Side-chain changes in a nanobody designed against a Mycolicibacterium DUF222 domain-containing protein

Target sequence, possibly a single domain of the DUF222 protein: MTVLHQPGCNTARPDWITGVAAKLALREGRHDSARDMEIMGWCRAAAMQFVDARIRAFVPLLVERIVSDRIRRERDRRR

Starting nanobody (VHH) sequence: QVQLQESGGGLVQAGGSLRLSCAASGSISRINVMGWYRQAPGKEREFVAGISTTGFTNYADSVKGRFTISRDNDTVYLQMNSLKPEDTAVYYCAALRWSGRRPENAKMYWGQGTQVTVSS

Co-folded model of the target and the binder:
Amino acid sequence: MTVLHQPGCNTARPDWITGVAAKLALREGRHDSARDMEIMGWCRAAAMQFVDARIRAFVPLLVERIVSDRIRRERDRRR
Amino acid sequence: QVQLQESGGGLVQAGGSLRLSCAASGSISRINVMGWYRQAPGKEREFVAGISTTGFTNYADSVKGRFTISRDNDTVYLQMNSLKPEDTAVYYCAALRWSGRRPENAKMYWGQGTQVTVSS
């Protein structure tokens, strides 16, 4: 979901975080809104680690990598 | 240390195509992301495209639909189609190496650059 500035609204999120979370949810293949929210939370937390402008353009790809690894480790533990 | 070697640049007419390659060597374990940046005369270096080790890609808006990034082991490719004079720049390969522990230990490595010139 794309968030635009609006008068009186104090909530915004970068489009790239939503895009990364959506792609990860699709790749996992679950159809579960609670899981979608969980993945979004992990993406936000990972993104907060890398607010340094020096690597900014690569951060979405790094966030995808970090959260993808977490999803895979969860799956491997269940086996 | 990581060494990045670009190739494939050159002179091409508008509407043409080029394929850039970037081979990574040295201490290449834990390279998480590779990609391309470009810098035109008088402008800041800008992101073009990137790819993660799991195949996730991202593109600058100005190149979406025309450029395709791909990866084969330690080599990353940038297929550039429908080239425009505005694409004229030095193209730099970049790699982000990070162990997964402390964010401040993430390190960017850069190639020497390869010139792409698009004439009308």
């Amino acid at each position: 979901m794309t968030v635009l500035h609006q008068p009186g609204c104090n909530t915004a999120r970068p489009d790239w975080i939503t895009g990364v979370a959506a792609k990860l949810a699709l790749r996992e293949g679950r159809h579960d809104s609670a899981r979608d929210m969980e993945i979004m939370g992990w993406c936000r937390a990972a993104a907060m680690q890398f607010v340094d402008a020096r690597i900014r353009a690569f951060v979405p790809l790094l966030v995808e990598r970090i959260v993808s690894d977490r999803i895979r480790r969860e799956r491997d533990r269940r086996r | 240390q990581v060494q990045l070697q670009e190739s494939g640049g050159g002179l091409v007419q508008a509407g043409g195509s080029l394929r850039l390659s970037c081979a990574a060597s040295g201490s290449i374990s834990r390279i998480n992301v590779m990609g391309w940046y470009r810098q035109a005369p008088g402008k800041e270096r800008e992101f073009v495209a990137g790819i993660s080790t799991t195949g996730f890609t991202n593109y600058a808006d100005s190149v979406k639909g025309r450029f395709t990034i791909s990866r084969d082991n330690d080599t990353v490719y940038l297929q550039m189609n429908s080239l425009k004079p505005e694409d004229t720049a030095v193209y730099y390969c970049a790699a982000l190496r990070w162990s997964g522990r402390r964010p401040e230990n993430a390190k960017m490595y850069w190639g020497q650059g390869t010139q792409v010139t698009v004439s009308s």

The site was a largely helical surface on which target Phe58, Leu61, Leu62 and Ile66, with the loop residues Phe50 and Ile55, formed a hydrophobic patch bordered by charged residues such as Glu64 and Arg65. In the starting design, binder Val33, Tyr37, Phe47, Ala94, Leu96 and Met108 surrounded target Phe58. CDR2 made hydrogen bonds to target Glu64 and Arg65, and CDR3 reached across to target Phe50. Residues are numbered sequentially along each chain, without an antibody numbering scheme.

All structures and effects on binding are a prediction model's estimates, presumably reasonable but never measured. Each variant was made from, and compared with, the best design up to that point, called the parent.

Met108→Leu, in CDR3, was level with the parent by the score and was not kept. Methionine lay against target Ile55 and Phe58, and leucine held these contacts while also reaching Arg54. Either aliphatic side chain appeared able to cover this edge of the patch.

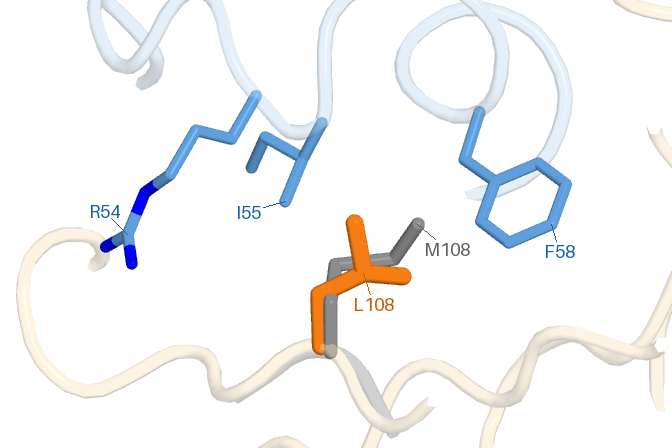
Met108→Leu beside target Arg54, Ile55 and Phe58, with the old side chain in gray, the new one in orange and target residues in blue. Dashes in these pictures mark polar contacts in a single prediction; some don't hold up in repeat predictions, and the text doesn't count them.

Ala95→Met, also in CDR3, made no appreciable difference in silico, so the parent stood. Both residues only grazed target Phe58. Elsewhere, binder Asn32 lost contact with target Leu62, and binder Arg30 formed a salt bridge with target Asp69 while approaching the like charges of target Arg65 and Arg72. These gains and losses may have cancelled.

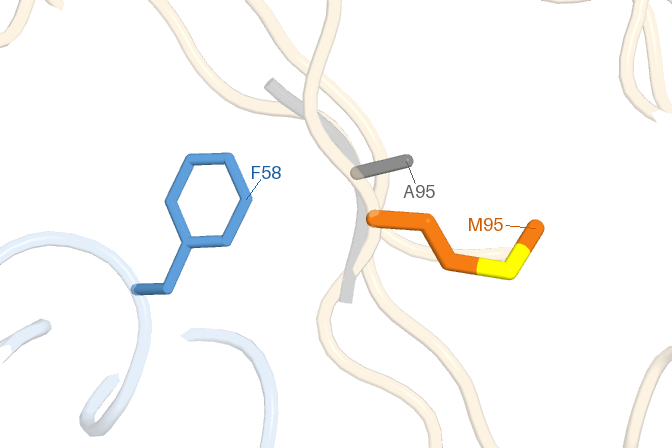
Ala95→Met shown with target Phe58.

Gly35→Leu, in CDR1, was predicted to impair binding and was dropped. The glycine had been in marginal contact with target Phe58, and with leucine the nanobody could not be placed reliably on the target. Since glycine has no side chain, it plausibly left room that the phenyl ring or neighbouring binder residues needed.

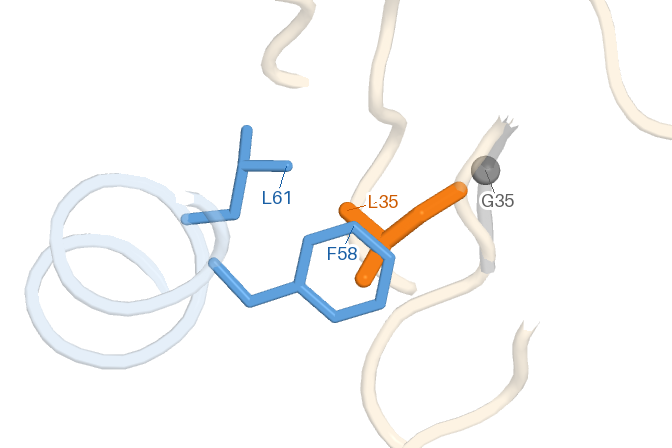
Gly35→Leu superimposed on the parent's pose, with target Phe58 and Leu61.

The CDR2 variant Asn58→Met performed much like the parent in silico and was not adopted. Asparagine rested on target Leu61, and methionine extended the contact to Pro60. A nonpolar chain is a reasonable match for these residues, but the cost of ordering a flexible methionine may have offset the added burial.

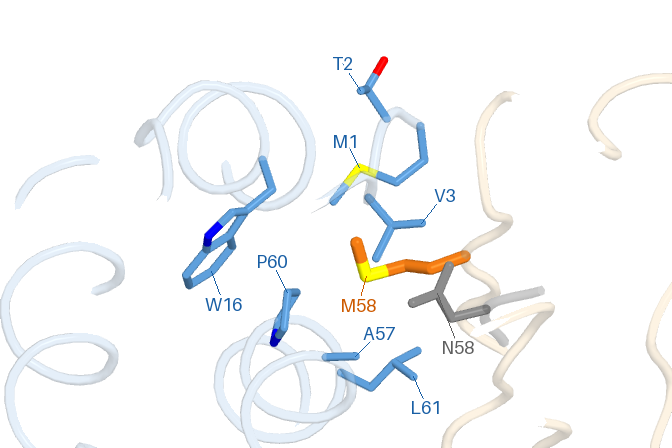
Asn58→Met among target residues including Trp16, Ala57, Pro60 and Leu61.

Ala106→Ile, in CDR3, outperformed the parent in silico and was carried forward. Alanine scarcely reached target Ile55, whereas isoleucine packed against both Ile55 and Phe50. The larger branched side chain probably covered hydrophobic loop surface that a methyl group had left open, which seemed to outweigh the loss of contact between binder Trp98 and target Leu62.

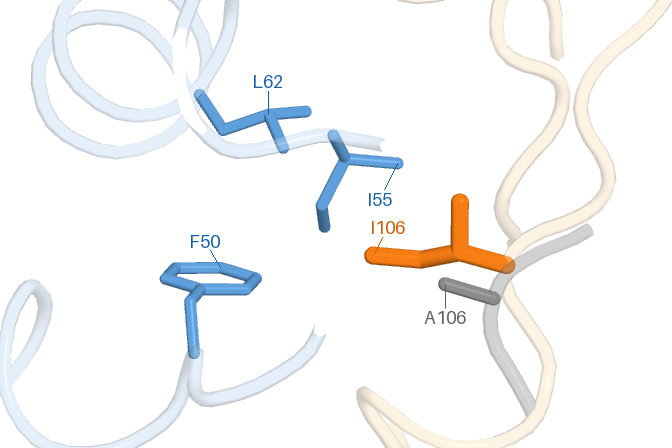
Ala106→Ile with target Phe50, Ile55 and Leu62.

Phe56→Ile, in CDR2, was inferior by the score and was discarded. In the parent, the ring lay against target Lys23, Leu24, Arg27 and Glu64, while the variant gave no dependable binding pose. Long charged side chains have nonpolar stems on which a flat ring can rest, and isoleucine may have been too short to span them.

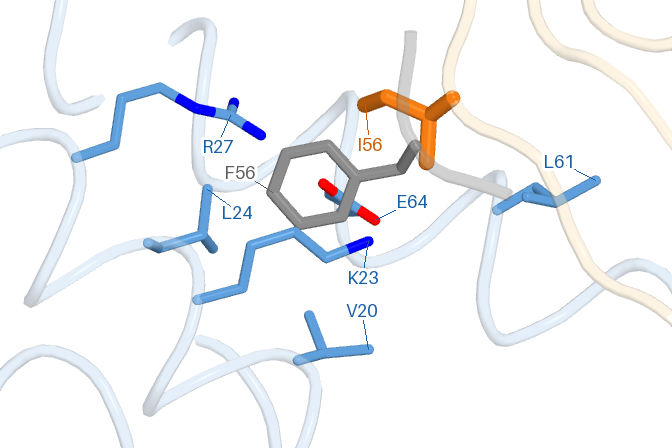
Phe56→Ile with target Val20, Lys23, Leu24, Arg27, Leu61 and Glu64.

Leu96→Phe, in CDR3, was predicted to leave binding about the same, and leucine was retained. Both side chains contacted target Ile55, Phe58 and Leu62, but the surrounding contacts shifted. Binder Trp98 exchanged target Phe50 for Arg65, binder Pro103 gained target Ile66, and binder Ile106 and Met108 lost target Ile55 and Phe58, respectively. The ring was apparently accommodated at some expense to its neighbours.

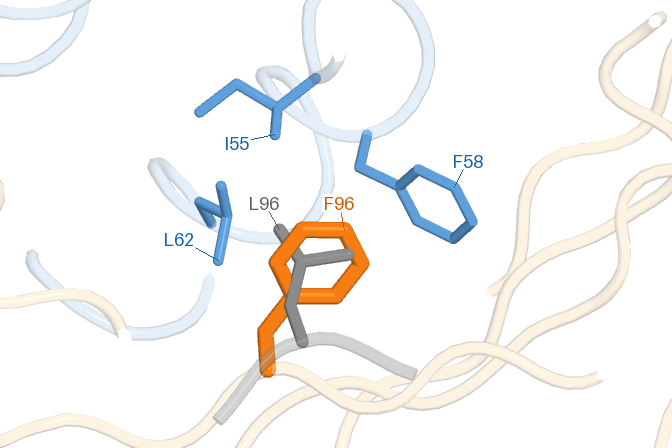
Leu96→Phe alongside target Ile55, Phe58 and Leu62.

Gly35→Asp + Met108→Tyr, in CDR1 and CDR3, underperformed in silico by a wide margin and was not kept. In the parent, Gly35 lay just within reach of target Phe58 and Met108 packed against it. No reliable pose emerged for the variant. A carboxylate buried beside a phenyl ring would be costly, and crowding at position 35 would agree with the leucine result, but the tyrosine could also have contributed.

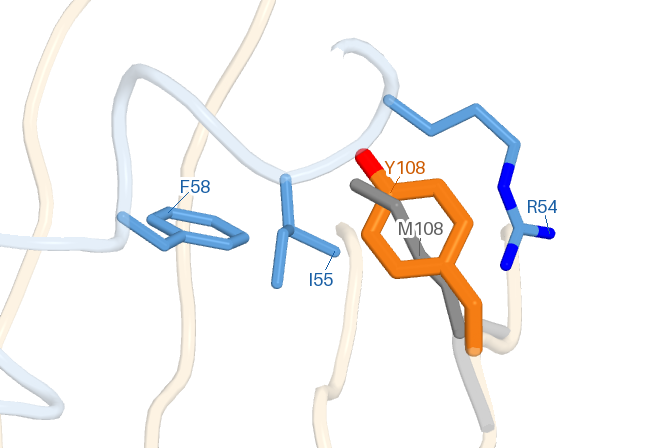
Met108→Tyr from the double variant, superimposed on the parent's pose, with target Arg54, Ile55 and Phe58.

With Gly100→Leu, in CDR3, the design was inferior by the score, and the parent stayed. Glycine had no consistent target contact, and leucine merely brushed target Arg73. Binder Pro103 came away from target Gln49 and Phe50, although binder Trp98 gained target Leu62 and binder Met108 gained target Ile55. Glycine may have allowed a loop conformation that seated Pro103 on the target.

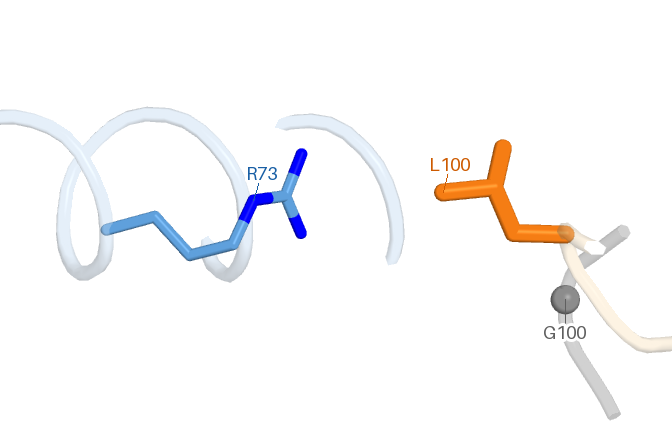
Gly100→Leu shown with target Arg73.

Asn58→Ile, in CDR2, was predicted to improve binding and became part of the parent. Isoleucine kept the contact with target Leu61 and added Pro60, while binder Ser52 gained target Leu61 and binder Trp98 regained target Leu62. Methionine had reached the same residues from position 58 without benefit, so hydrophobicity alone did not explain the result. The more rigid, β-branched isoleucine may have fitted this surface with less loss of freedom.

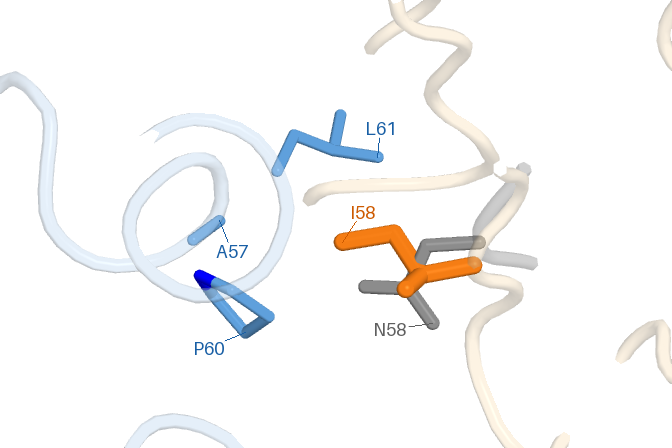
Asn58→Ile with target Ala57, Pro60 and Leu61.

The CDR1 change Val33→Ser underperformed in silico and was set aside. Valine touched target Phe58, Leu61 and Leu62, but serine no longer reached Leu62. In addition, binder Ser52 lost its hydrogen bond to target Glu64, and binder Ser52 and Thr54 both lost their packing against target Arg65. A small polar residue probably matched the hydrophobic centre poorly and gave less support to the adjacent CDR2.

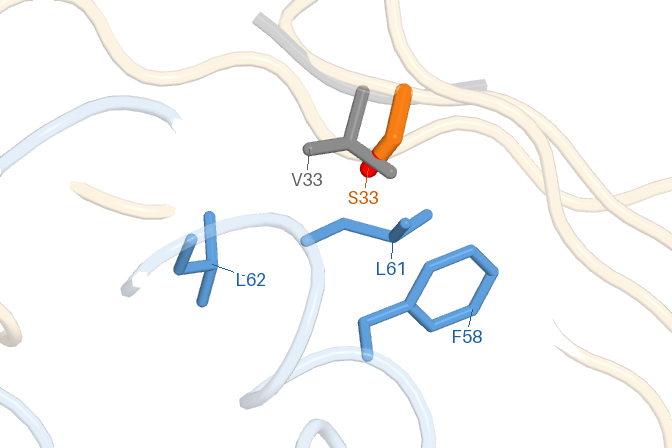
Val33→Ser beside target Phe58, Leu61 and Leu62.

Leu96→Tyr, in CDR3, was far inferior by the score and was dropped. Leucine had sat among target Ile55, Phe58 and Leu62, and with tyrosine the complex could not be modelled with confidence. Because phenylalanine had been tolerated, albeit in an earlier parent, the ring alone was an unlikely cause. More probably the hydroxyl added length and an unsatisfied polar group in a tight, nonpolar space.

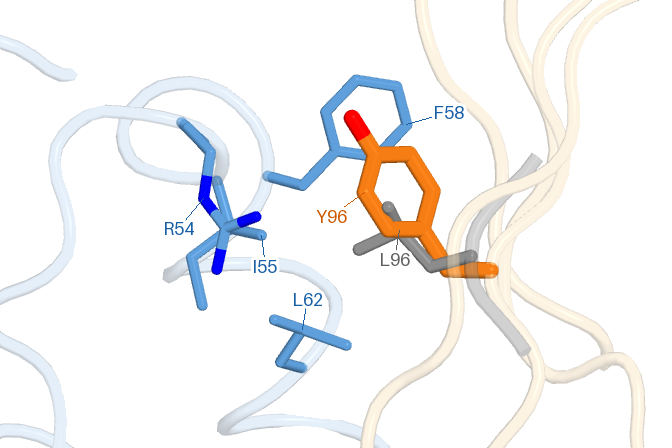
Leu96→Tyr with target Arg54, Ile55, Phe58 and Leu62.

Thr54→Gly + Arg102→His, in CDR2 and CDR3, was superior by the score, and both changes were carried forward. Threonine had made hydrogen bonds to target Arg27 and Glu64 and leaned on Arg65, whereas glycine bonded only to Arg27, through its backbone. Binder Phe56 gained target Leu24 and lost Leu61. Neither residue at position 102 contacted the target consistently. Glycine may have let CDR2 settle differently, or removing an arginine may have eased repulsion from an arginine-rich target, but neither change was tested alone.

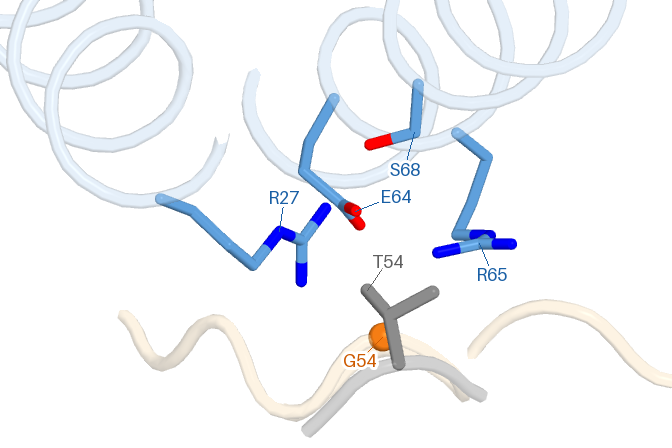
Thr54→Gly with target Arg27, Glu64, Arg65 and Ser68.

Ala94→Gly, at the base of CDR3, was predicted to impair binding severely and was not kept. The alanine methyl group touched target Phe58, and glycine made no lasting contact. Binder Met108 also slipped from target Phe58 to Ile55. Removing the methyl group probably opened a gap beside the ring, and glycine may also have loosened the strand leading into CDR3.

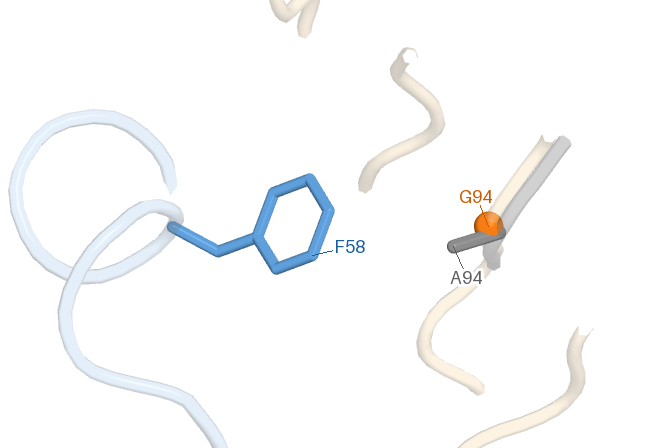
Ala94→Gly shown with target Phe58.

Thr53→Tyr, in CDR2, underperformed the parent in silico, so threonine remained. Its hydrogen bond to target Arg65 gave way to a glancing contact from tyrosine. Both residues carry a hydroxyl, but that of tyrosine lies much farther from the backbone and presumably could not meet the arginine in the same way.

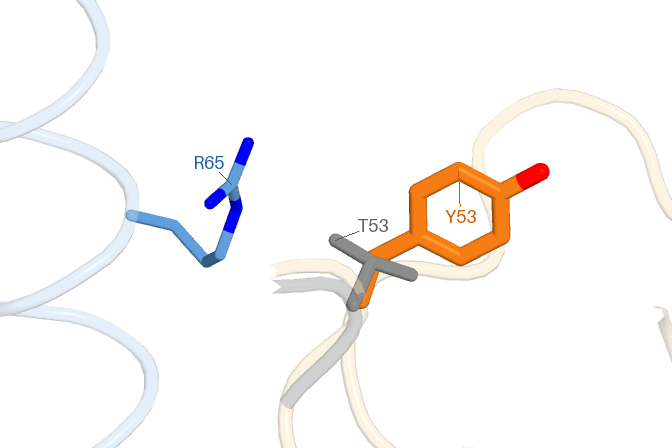
Thr53→Tyr beside target Arg65.

Asn32→His + Met108→Leu, in CDR1 and CDR3, was inferior by the score and was not adopted. Either residue at position 32 only skimmed target Arg65, while Leu108 kept the methionine's contact with target Arg54 but lost Phe58. Binder Val33 lost target Leu62, and binder Trp98 left target Phe50 and Ile66 for Arg65. Binder Tyr37 gained a hydrogen bond to the backbone of target Arg54, and binder Arg101 approached the like charge of target Arg73. Thinner hydrophobic coverage was a plausible cause, though this variant could not assign it to either change.

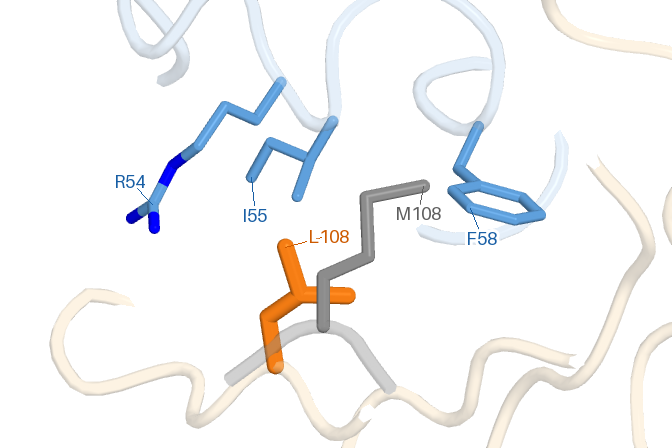
Met108→Leu from the double variant, with target Arg54, Ile55 and Phe58.

Asn32→His alone was predicted to impair binding, leaving the parent in place. Its own marginal contact with target Arg65 was unchanged and did not explain the outcome. Binder Val33 again lost target Leu62, binder Trp98 again traded target Phe50 for Arg65, and binder Ala94 lost target Phe58. New contacts from binder Pro103 to target Ile66 and from binder Ile106 to target Leu62 evidently did not compensate. Histidine thus seemed to disturb the packing indirectly, and could have accounted for the preceding result.

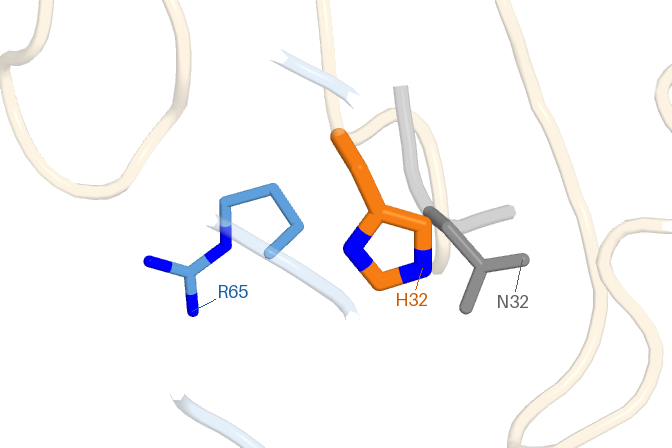
Asn32→His shown with target Arg65.

The best design overall carried Thr54→Gly + Asn58→Ile + Arg102→His + Ala106→Ile. It far outperformed the starting nanobody in silico, and its interface was predicted with moderate confidence.

Final nanobody sequence: QVQLQESGGGLVQAGGSLRLSCAASGSISRINVMGWYRQAPGKEREFVAGISTGGFTIYADSVKGRFTISRDNDTVYLQMNSLKPEDTAVYYCAALRWSGRHPENIKMYWGQGTQVTVSS

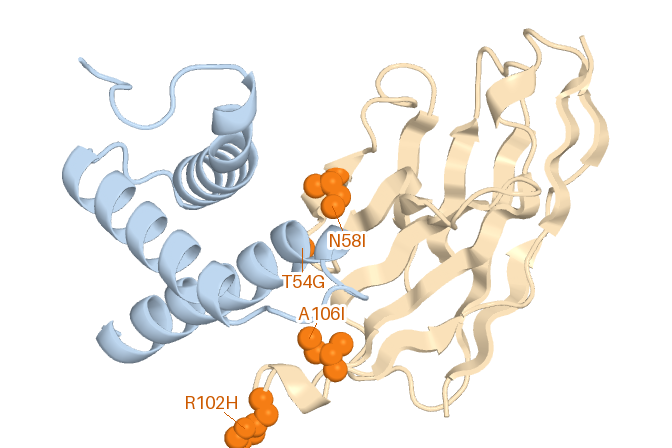
The final complex, with the target in pale blue, the binder in pale orange and side chains that differ from the start as orange spheres.

For this target, the predictions favored a close, nonpolar enclosure of target Phe58 by binder Val33, Tyr37, Phe47, Ala94, Leu96 and Met108, with glycine at position 35. Phenylalanine at 96 and leucine at 108 were each tolerated singly, without gain. Around this core, they favored branched hydrophobic side chains, with binder Ile58 on target Pro60 and Leu61 and binder Ile106 on target Phe50 and Ile55. Binder Trp98 and Pro103, which were never varied, also covered target Phe50. In CDR2, the preferred arrangement was an aromatic ring at 56 across target Lys23, Leu24 and Arg27, and small residues at 52, 53 and 54 making hydrogen bonds to target Glu64, Arg65 and Arg27, respectively. Gly54 was supported only in combination with His102.

The predictions disfavored added bulk at binder position 35, a hydroxyl-bearing residue at 33 or 96, and removal of the methyl group at 94. They also went against isoleucine in place of the ring at 56 and tyrosine in place of the short hydrogen-bonding residue at 53. Asn32 and Gly100 were preferred to the larger replacements tried, although they hardly touched the target, probably because they helped position the residues that did.